Side-chain swaps in a minibinder against TraM

The target is the transcriptional repressor TraM from Brucella intermedia, or possibly one domain of it. Its site is a mostly helical surface of methionines, leucines and aromatic rings, with charged residues and loops alongside.

Target sequence: MDDDHLPFDGEVELRPVIGLTRVLGREDLESLTVDALVEHRKLAAKAEALFGDLPEEQRNGISPGGPAYLGYVKAMIAMHAQMTALSSLLGVLGYVPAVPEP

Starting binder, 86 residues: MKSIEEIEKELKELEKEAKKAFGKDAVKMVREFFRGYIENVEENMSPEDHMKLFKKFNKELEKMIEIVEEGNKEMKEELEKKLGLN

Backbone model:
Amino acid sequence: MDDDHLPFDGEVELRPVIGLTRVLGREDLESLTVDALVEHRKLAAKAEALFGDLPEEQRNGISPGGPAYLGYVKAMIAMHAQMTALSSLLGVLGYVPAVPEP
Amino acid sequence: MKSIEEIEKELKELEKEAKKAFGKDAVKMVREFFRGYIENVEENMSPEDHMKLFKKFNKELEKMIEIVEEGNKEMKEELEKKLGLN
Repeated sequence: MDDDHLPFDGEVELRPVIGLTRVLGREDLESLTVDALVEHRKLAAKAEALFGDLPEEQRNGISPGGPAYLGYVKAMIAMHAQMTALSSLLGVLGYVPAVPEP
Repeated sequence: MKSIEEIEKELKELEKEAKKAFGKDAVKMVREFFRGYIENVEENMSPEDHMKLFKKFNKELEKMIEIVEEGNKEMKEELEKKLGLN
């Protein structure tokens, strides 16, 4: 639970994100945050699609492993990493920006 | 009696305050929503059960975004009404 139990400023795990983004003007920071939200949507859709392509024995957890299963795992890891990045950017921006419809 | 320029200045200040106050609360709600999802994921959860939870979370996240957008719209309309601009 990397960044959902701590404040945005002063947190050591958030320093790389804070340092990169504090110098940005609001328009650039908003654009970055909107892009992150859109990317979260894409990664979620990718993870869902890869899950759907798994054989039943992998979806139910009986037969984990192999290339298809690892593809799903990698997509879920990427999606959760993006969720953390999005959460951090929202904290730096300080409001939820308007986002295009999917 | 206020001039049109004074009314426009006051409207901009009120919109600025409402956006900031609602914005921080909206961010907190979204972050609490992420935390809730994370806390409901169990280490022993099958991929299928995890995906069900994940799909529900994503659906509710999109609803949260719509609520925030609608709340911003309603707040702007209420401020305009309160200032007599409608």

All structures and outcomes here are computed predictions, untested by experiment. Each variant is built on the best design so far, the current lead, and every swap is in the binder.

The first variant is p.Phe34Leu, in helix 2, where the ring lies against target Met83, Leu86 and Ser87. With this swap, the complex is predicted to be about as stable as before. Leucine loses Leu86 but keeps the other two, so a smaller hydrophobic side chain seems sufficient.

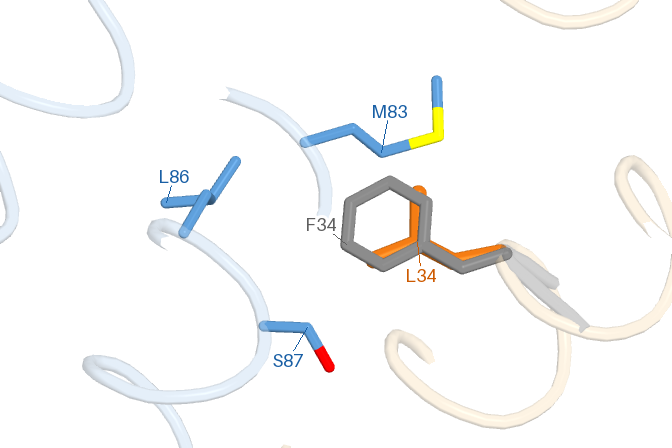
The p.Phe34Leu swap, with the old side chain gray, the new one orange, and target Met83, Leu86 and Ser87 blue. Throughout, dashed lines are the polar contacts of just the one model drawn; the description keeps to bonds found in a majority of the models.

In p.Lys24Leu/p.Phe54Leu, the original lysine shares a backbone hydrogen bond with target Gly94, while the phenylalanine, in helix 3, covers target Ala44, Glu48, Met76 and Met79. The modelled binder performs like the current lead. The backbone bond survives, as it needs no particular side chain, and Leu54 retains both methionines, which may be enough.

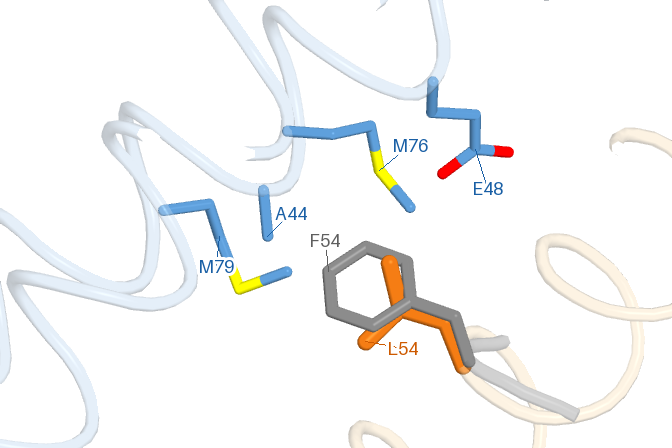
The p.Phe54Leu swap beside target Ala44, Glu48, Met76 and Met79.

Next, p.Glu39Leu/p.His50Lys replaces a helix 2 glutamate with no steady partner on TraM and a helix 3 histidine resting on target Met76. What the pair produces is weaker predicted binding. Lys50 leaves Met76, and binder Pro47 loses target Tyr69. A flexible cation probably suits methionine less than a ring does, though either swap could be responsible.

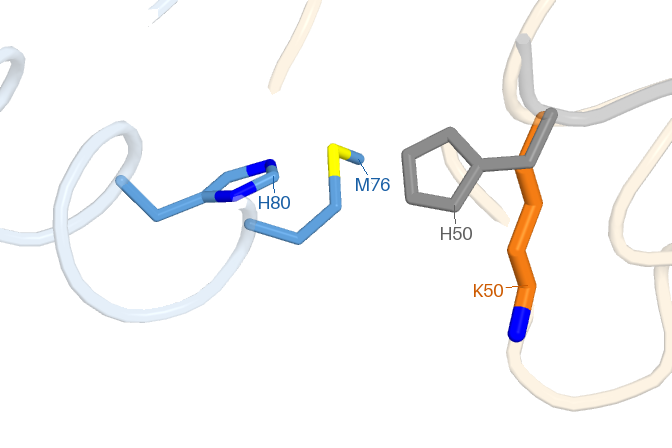
The p.His50Lys swap near target Met76 and His80.

The swap p.Val27Phe enlarges a helix 2 valine nestled against target Leu90, Gly94 and Tyr95. Predicted call: reduces binding. The ring keeps Leu90 and reaches target Gly91 but gives up both loop residues, suggesting it is too bulky to sit where valine does.

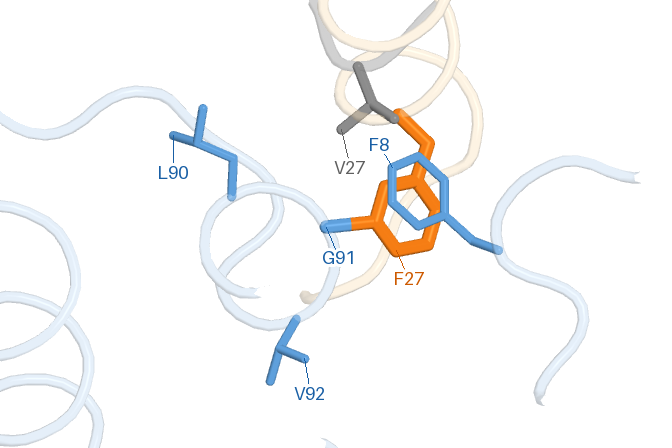
The p.Val27Phe swap near target Leu90 and Gly91, with the old binder laid onto the new pose.

With p.Val27Phe/p.His50Asn, that valine changes together with the histidine on target Met76. Given both swaps, the complex is expected to be far less stable. No reliable pose emerges, so contacts cannot be read. The drop exceeds that for Phe27 alone, which suggests Asn50 adds a cost.

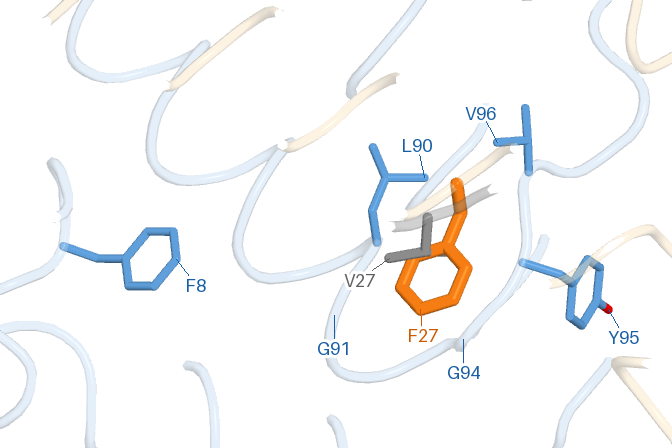
The p.Val27Phe swap amid target Leu90, Gly94 and Tyr95.

In helix 2, p.Ala26Gly removes the methyl group from a residue that only grazes target Val96. This binder roughly matches the current lead in the prediction. Glycine grazes Val96 too, so the methyl apparently contributes little.

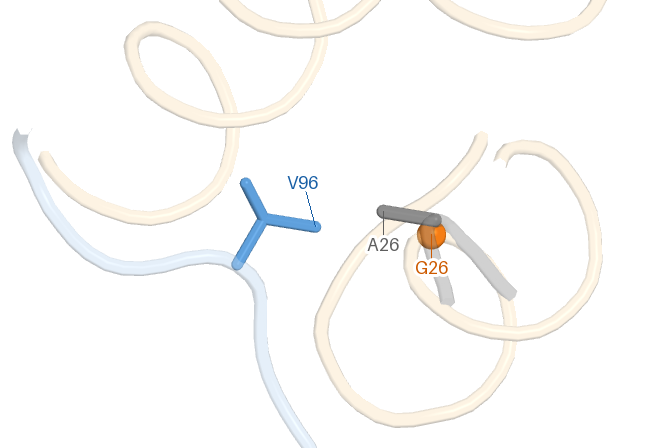
The p.Ala26Gly swap next to target Val96.

The pair p.Phe34Ala/p.Phe54Lys replaces the rings lying over target Met83 and Met79, respectively. The result is much weaker predicted binding. The binder cannot be placed with confidence. Shrinking one hydrophobic contact and putting charge into another could both hurt, but their shares are unknown.

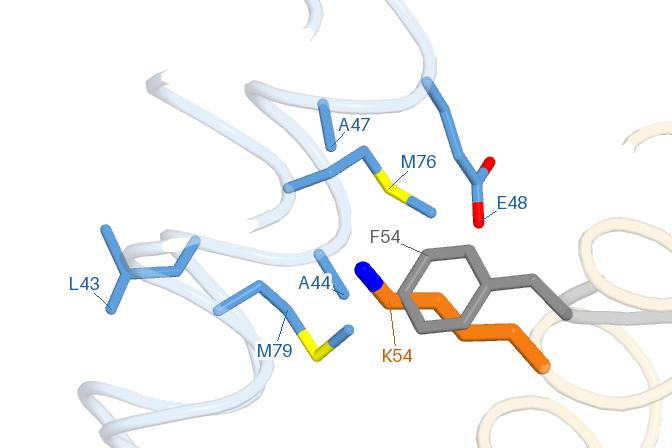
The p.Phe54Lys swap near target Ala44, Glu48, Met76 and Met79, with the variant laid onto the earlier pose.

In p.Phe34Asp/p.Arg35Glu, the ring on target Met83 and a neighbour with no lasting target contact both become acidic. The predicted call is sharply reduced binding. Again there is no trustworthy pose. The cost of burying a carboxylate against methionine is a plausible cause, although the charge reversal may contribute.

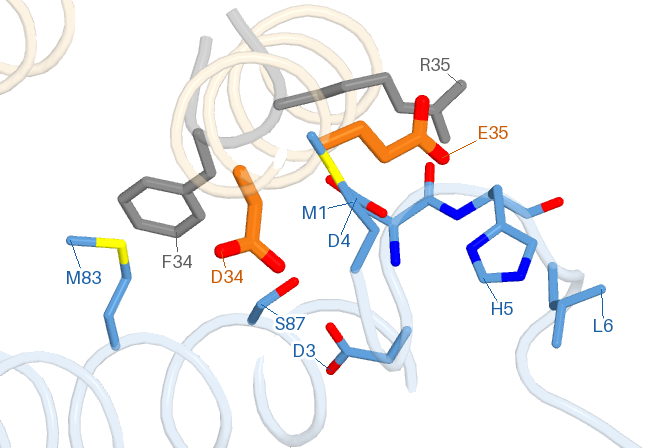
The p.Phe34Asp/p.Arg35Glu variant laid onto the earlier pose, near target Asp3, Asp4, Met83 and Ser87.

The swap p.Phe33Leu changes a helix 2 residue that makes no steady contact with TraM. Once the binder carries it, the complex is predicted to be more stable, and this becomes the current lead. Leu33 also stays off the target, but binder Asn58 gains a hydrogen bond to target His40. The effect looks indirect, perhaps through how the binder's helices settle together.

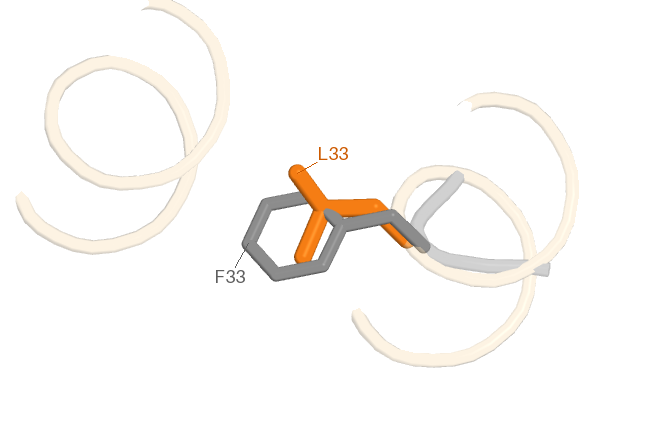
The p.Phe33Leu swap, with no target residue close enough to draw.

On that background, p.Val27Lys/p.Phe34Leu alters the valine on target Leu90, Gly94 and Tyr95 and the ring on target Met83, Leu86 and Ser87. The modelled binder falls far below the current lead. Lys27 loses Leu90, Leu34 moves to target Phe8, and binder Lys24 loses its backbone bond. Since Leu34 is tolerated in the starting design, charge beside Leu90 is the likelier cause.

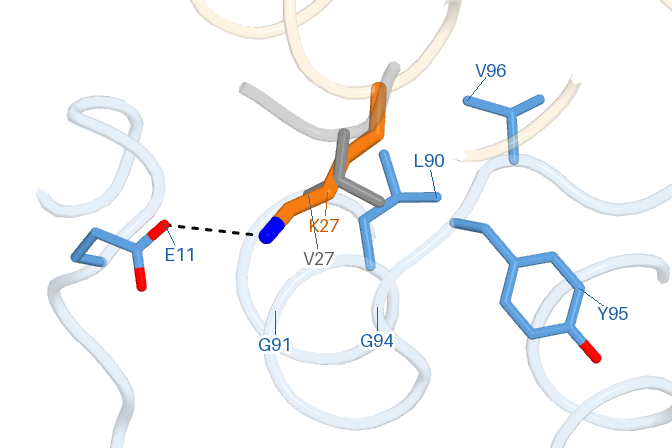
The p.Val27Lys swap near target Glu11, Leu90, Gly94 and Tyr95.

In helix 3, p.Glu69Asp shortens an acid that just brushes target Ala98. What it yields is essentially unaltered predicted binding. Aspartate keeps both the charge and the marginal contact, which probably explains why. The lead keeps Glu69.

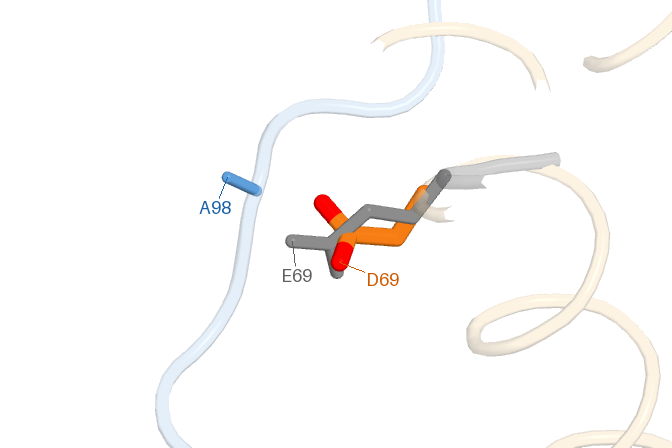
The p.Glu69Asp swap beside target Ala98.

The variant p.Phe34Leu/p.Glu69Asp pairs that change with replacement of the ring on target Met83, Leu86 and Ser87. Predicted call: enhances binding, so both swaps join Leu33 in the current lead. Leu34 holds Met83 and Ser87, and Asp69 still brushes Ala98. Binder Pro47 gains target Phe51 and Tyr72, and binder Lys24 settles against target Gly94, while binder Phe54 and Phe57 shed some packing. Neither swap helps singly, though Leu34 alone is tested only without Leu33, so the gain may be a reseating that depends on the combination.

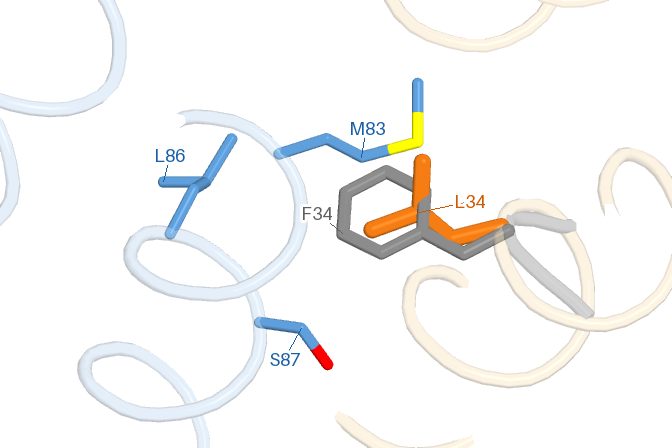
The p.Phe34Leu swap against target Met83, Leu86 and Ser87.

Next comes p.Val27Lys/p.Leu34Ser, at the valine bridging target Leu90 and the nearby loop and the leucine on target Met83 and Ser87. With these swaps, the complex is expected to be far less stable. Ser34 has no steady partner, binder Lys27 and Val30 both lose Leu90, and binder Lys20 comes near the like-charged target Arg26. Polar groups probably serve this hydrophobic stretch poorly.

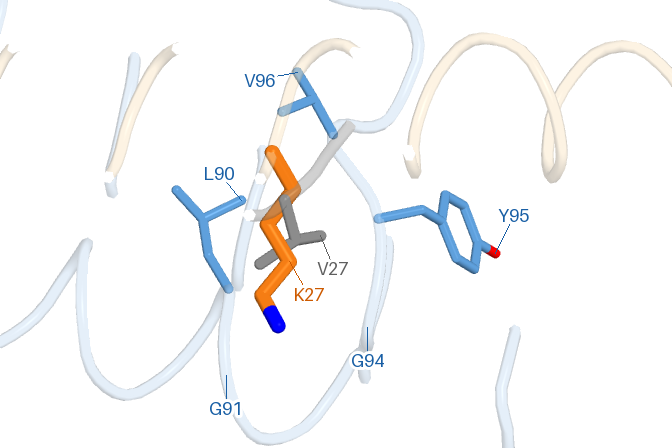
The p.Val27Lys swap by target Leu90, Gly94 and Tyr95.

In p.Lys24Glu/p.Phe57Tyr, the lysine touches target Gly94 and bonds to its backbone, while the helix 3 phenylalanine by now has no steady target contact. The binder bearing both outperforms the current lead in the prediction and replaces it. Glu24 keeps the same contacts and Tyr57 makes none, so contacts do not explain the gain, and neither swap can claim it alone.

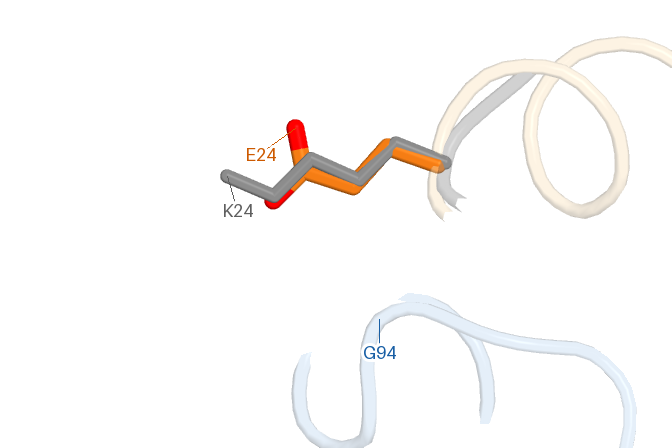
The p.Lys24Glu swap at target Gly94.

The pair p.Leu34Ser/p.Glu80Met changes the leucine, now touching only target Met83, and a helix 3 glutamate with no regular target partner. It produces much weaker predicted binding. Ser34 still reaches Met83 and Met80 stays unengaged, but binder Ser46 and Pro47 lose target Asn60 and Phe51, respectively. Despite some new packing elsewhere, serine may cover the methionine too poorly, though its effect is not isolated.

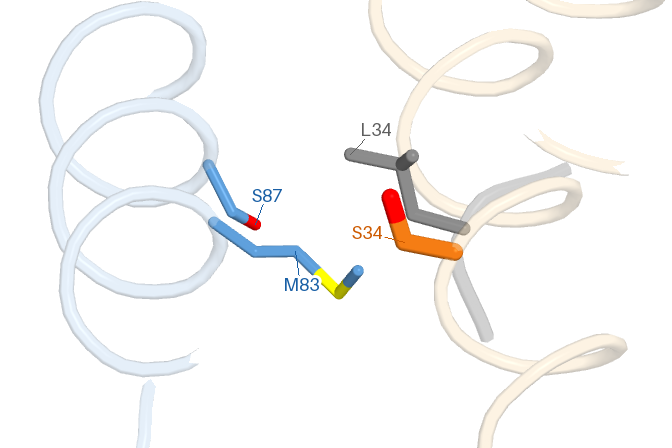
The p.Leu34Ser swap beside target Met83 and Ser87.

In helix 3, p.His50Arg/p.Asn72Gln replaces the histidine on target Met76 and an asparagine skimming target Val96. The predicted call is greatly reduced binding. Both new residues keep those contacts, which leaves the drop unexplained, although every variant replacing His50 fares worse.

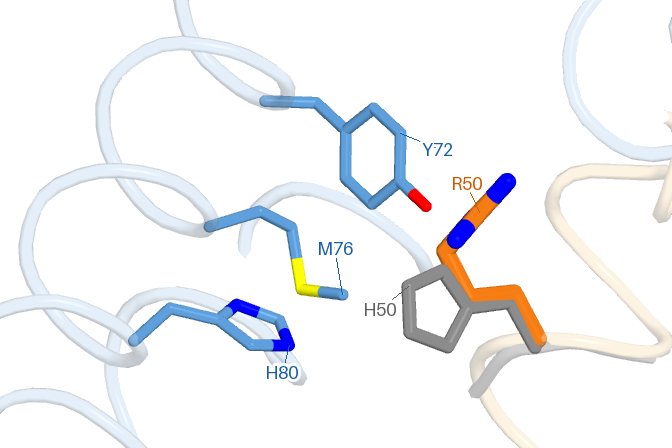
The p.His50Arg swap among target Tyr72, Met76 and His80.

The best design overall is p.Lys24Glu/p.Phe33Leu/p.Phe34Leu/p.Phe57Tyr/p.Glu69Asp. It is predicted to bind far better than the starting binder, with a confidently modelled interface.

Final sequence: MKSIEEIEKELKELEKEAKKAFGEDAVKMVRELLRGYIENVEENMSPEDHMKLFKKYNKELEKMIEIVDEGNKEMKEELEKKLGLN

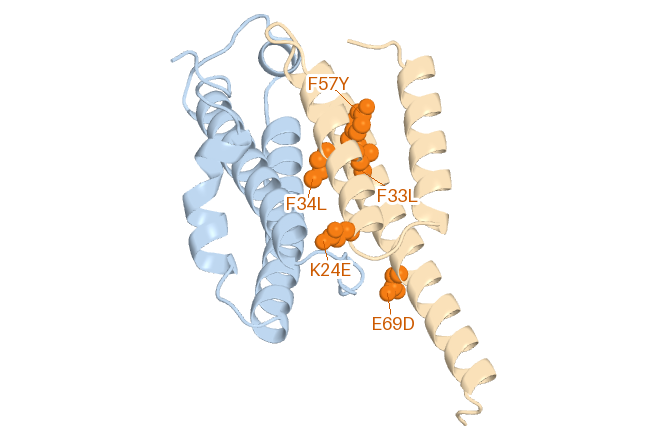
The whole final complex, with the target pale blue, the binder pale orange, and side chains that differ from the start as orange spheres.

Against TraM, the predictions favor two helices presenting hydrophobic side chains, edged by polar contacts. On binder helix 2, that means a compact valine at 27 for target Leu90 and the adjoining loop, leucine or phenylalanine at 34 for target Met83, and a backbone at 24 placed to bond with target Gly94. Binder Arg31 pairs with target Glu11 and Ser87, and binder Tyr37 with target His80.

On helix 3, the favored design keeps His50 on target Met76 and a hydrophobic residue at 54 over target Met79. Binder Pro47 and Met51 lie against target Phe51, binder Asn58 bonds to target His40, and binder Glu62 forms a salt bridge with target Arg41, though no variant tests these positions. Conservative swaps off the contact surface, such as Leu33, can also help. The predictions disfavor bulk at 27 and, on the evidence of paired swaps, charge at 27 or 54, tiny or polar residues at 34, and replacing His50.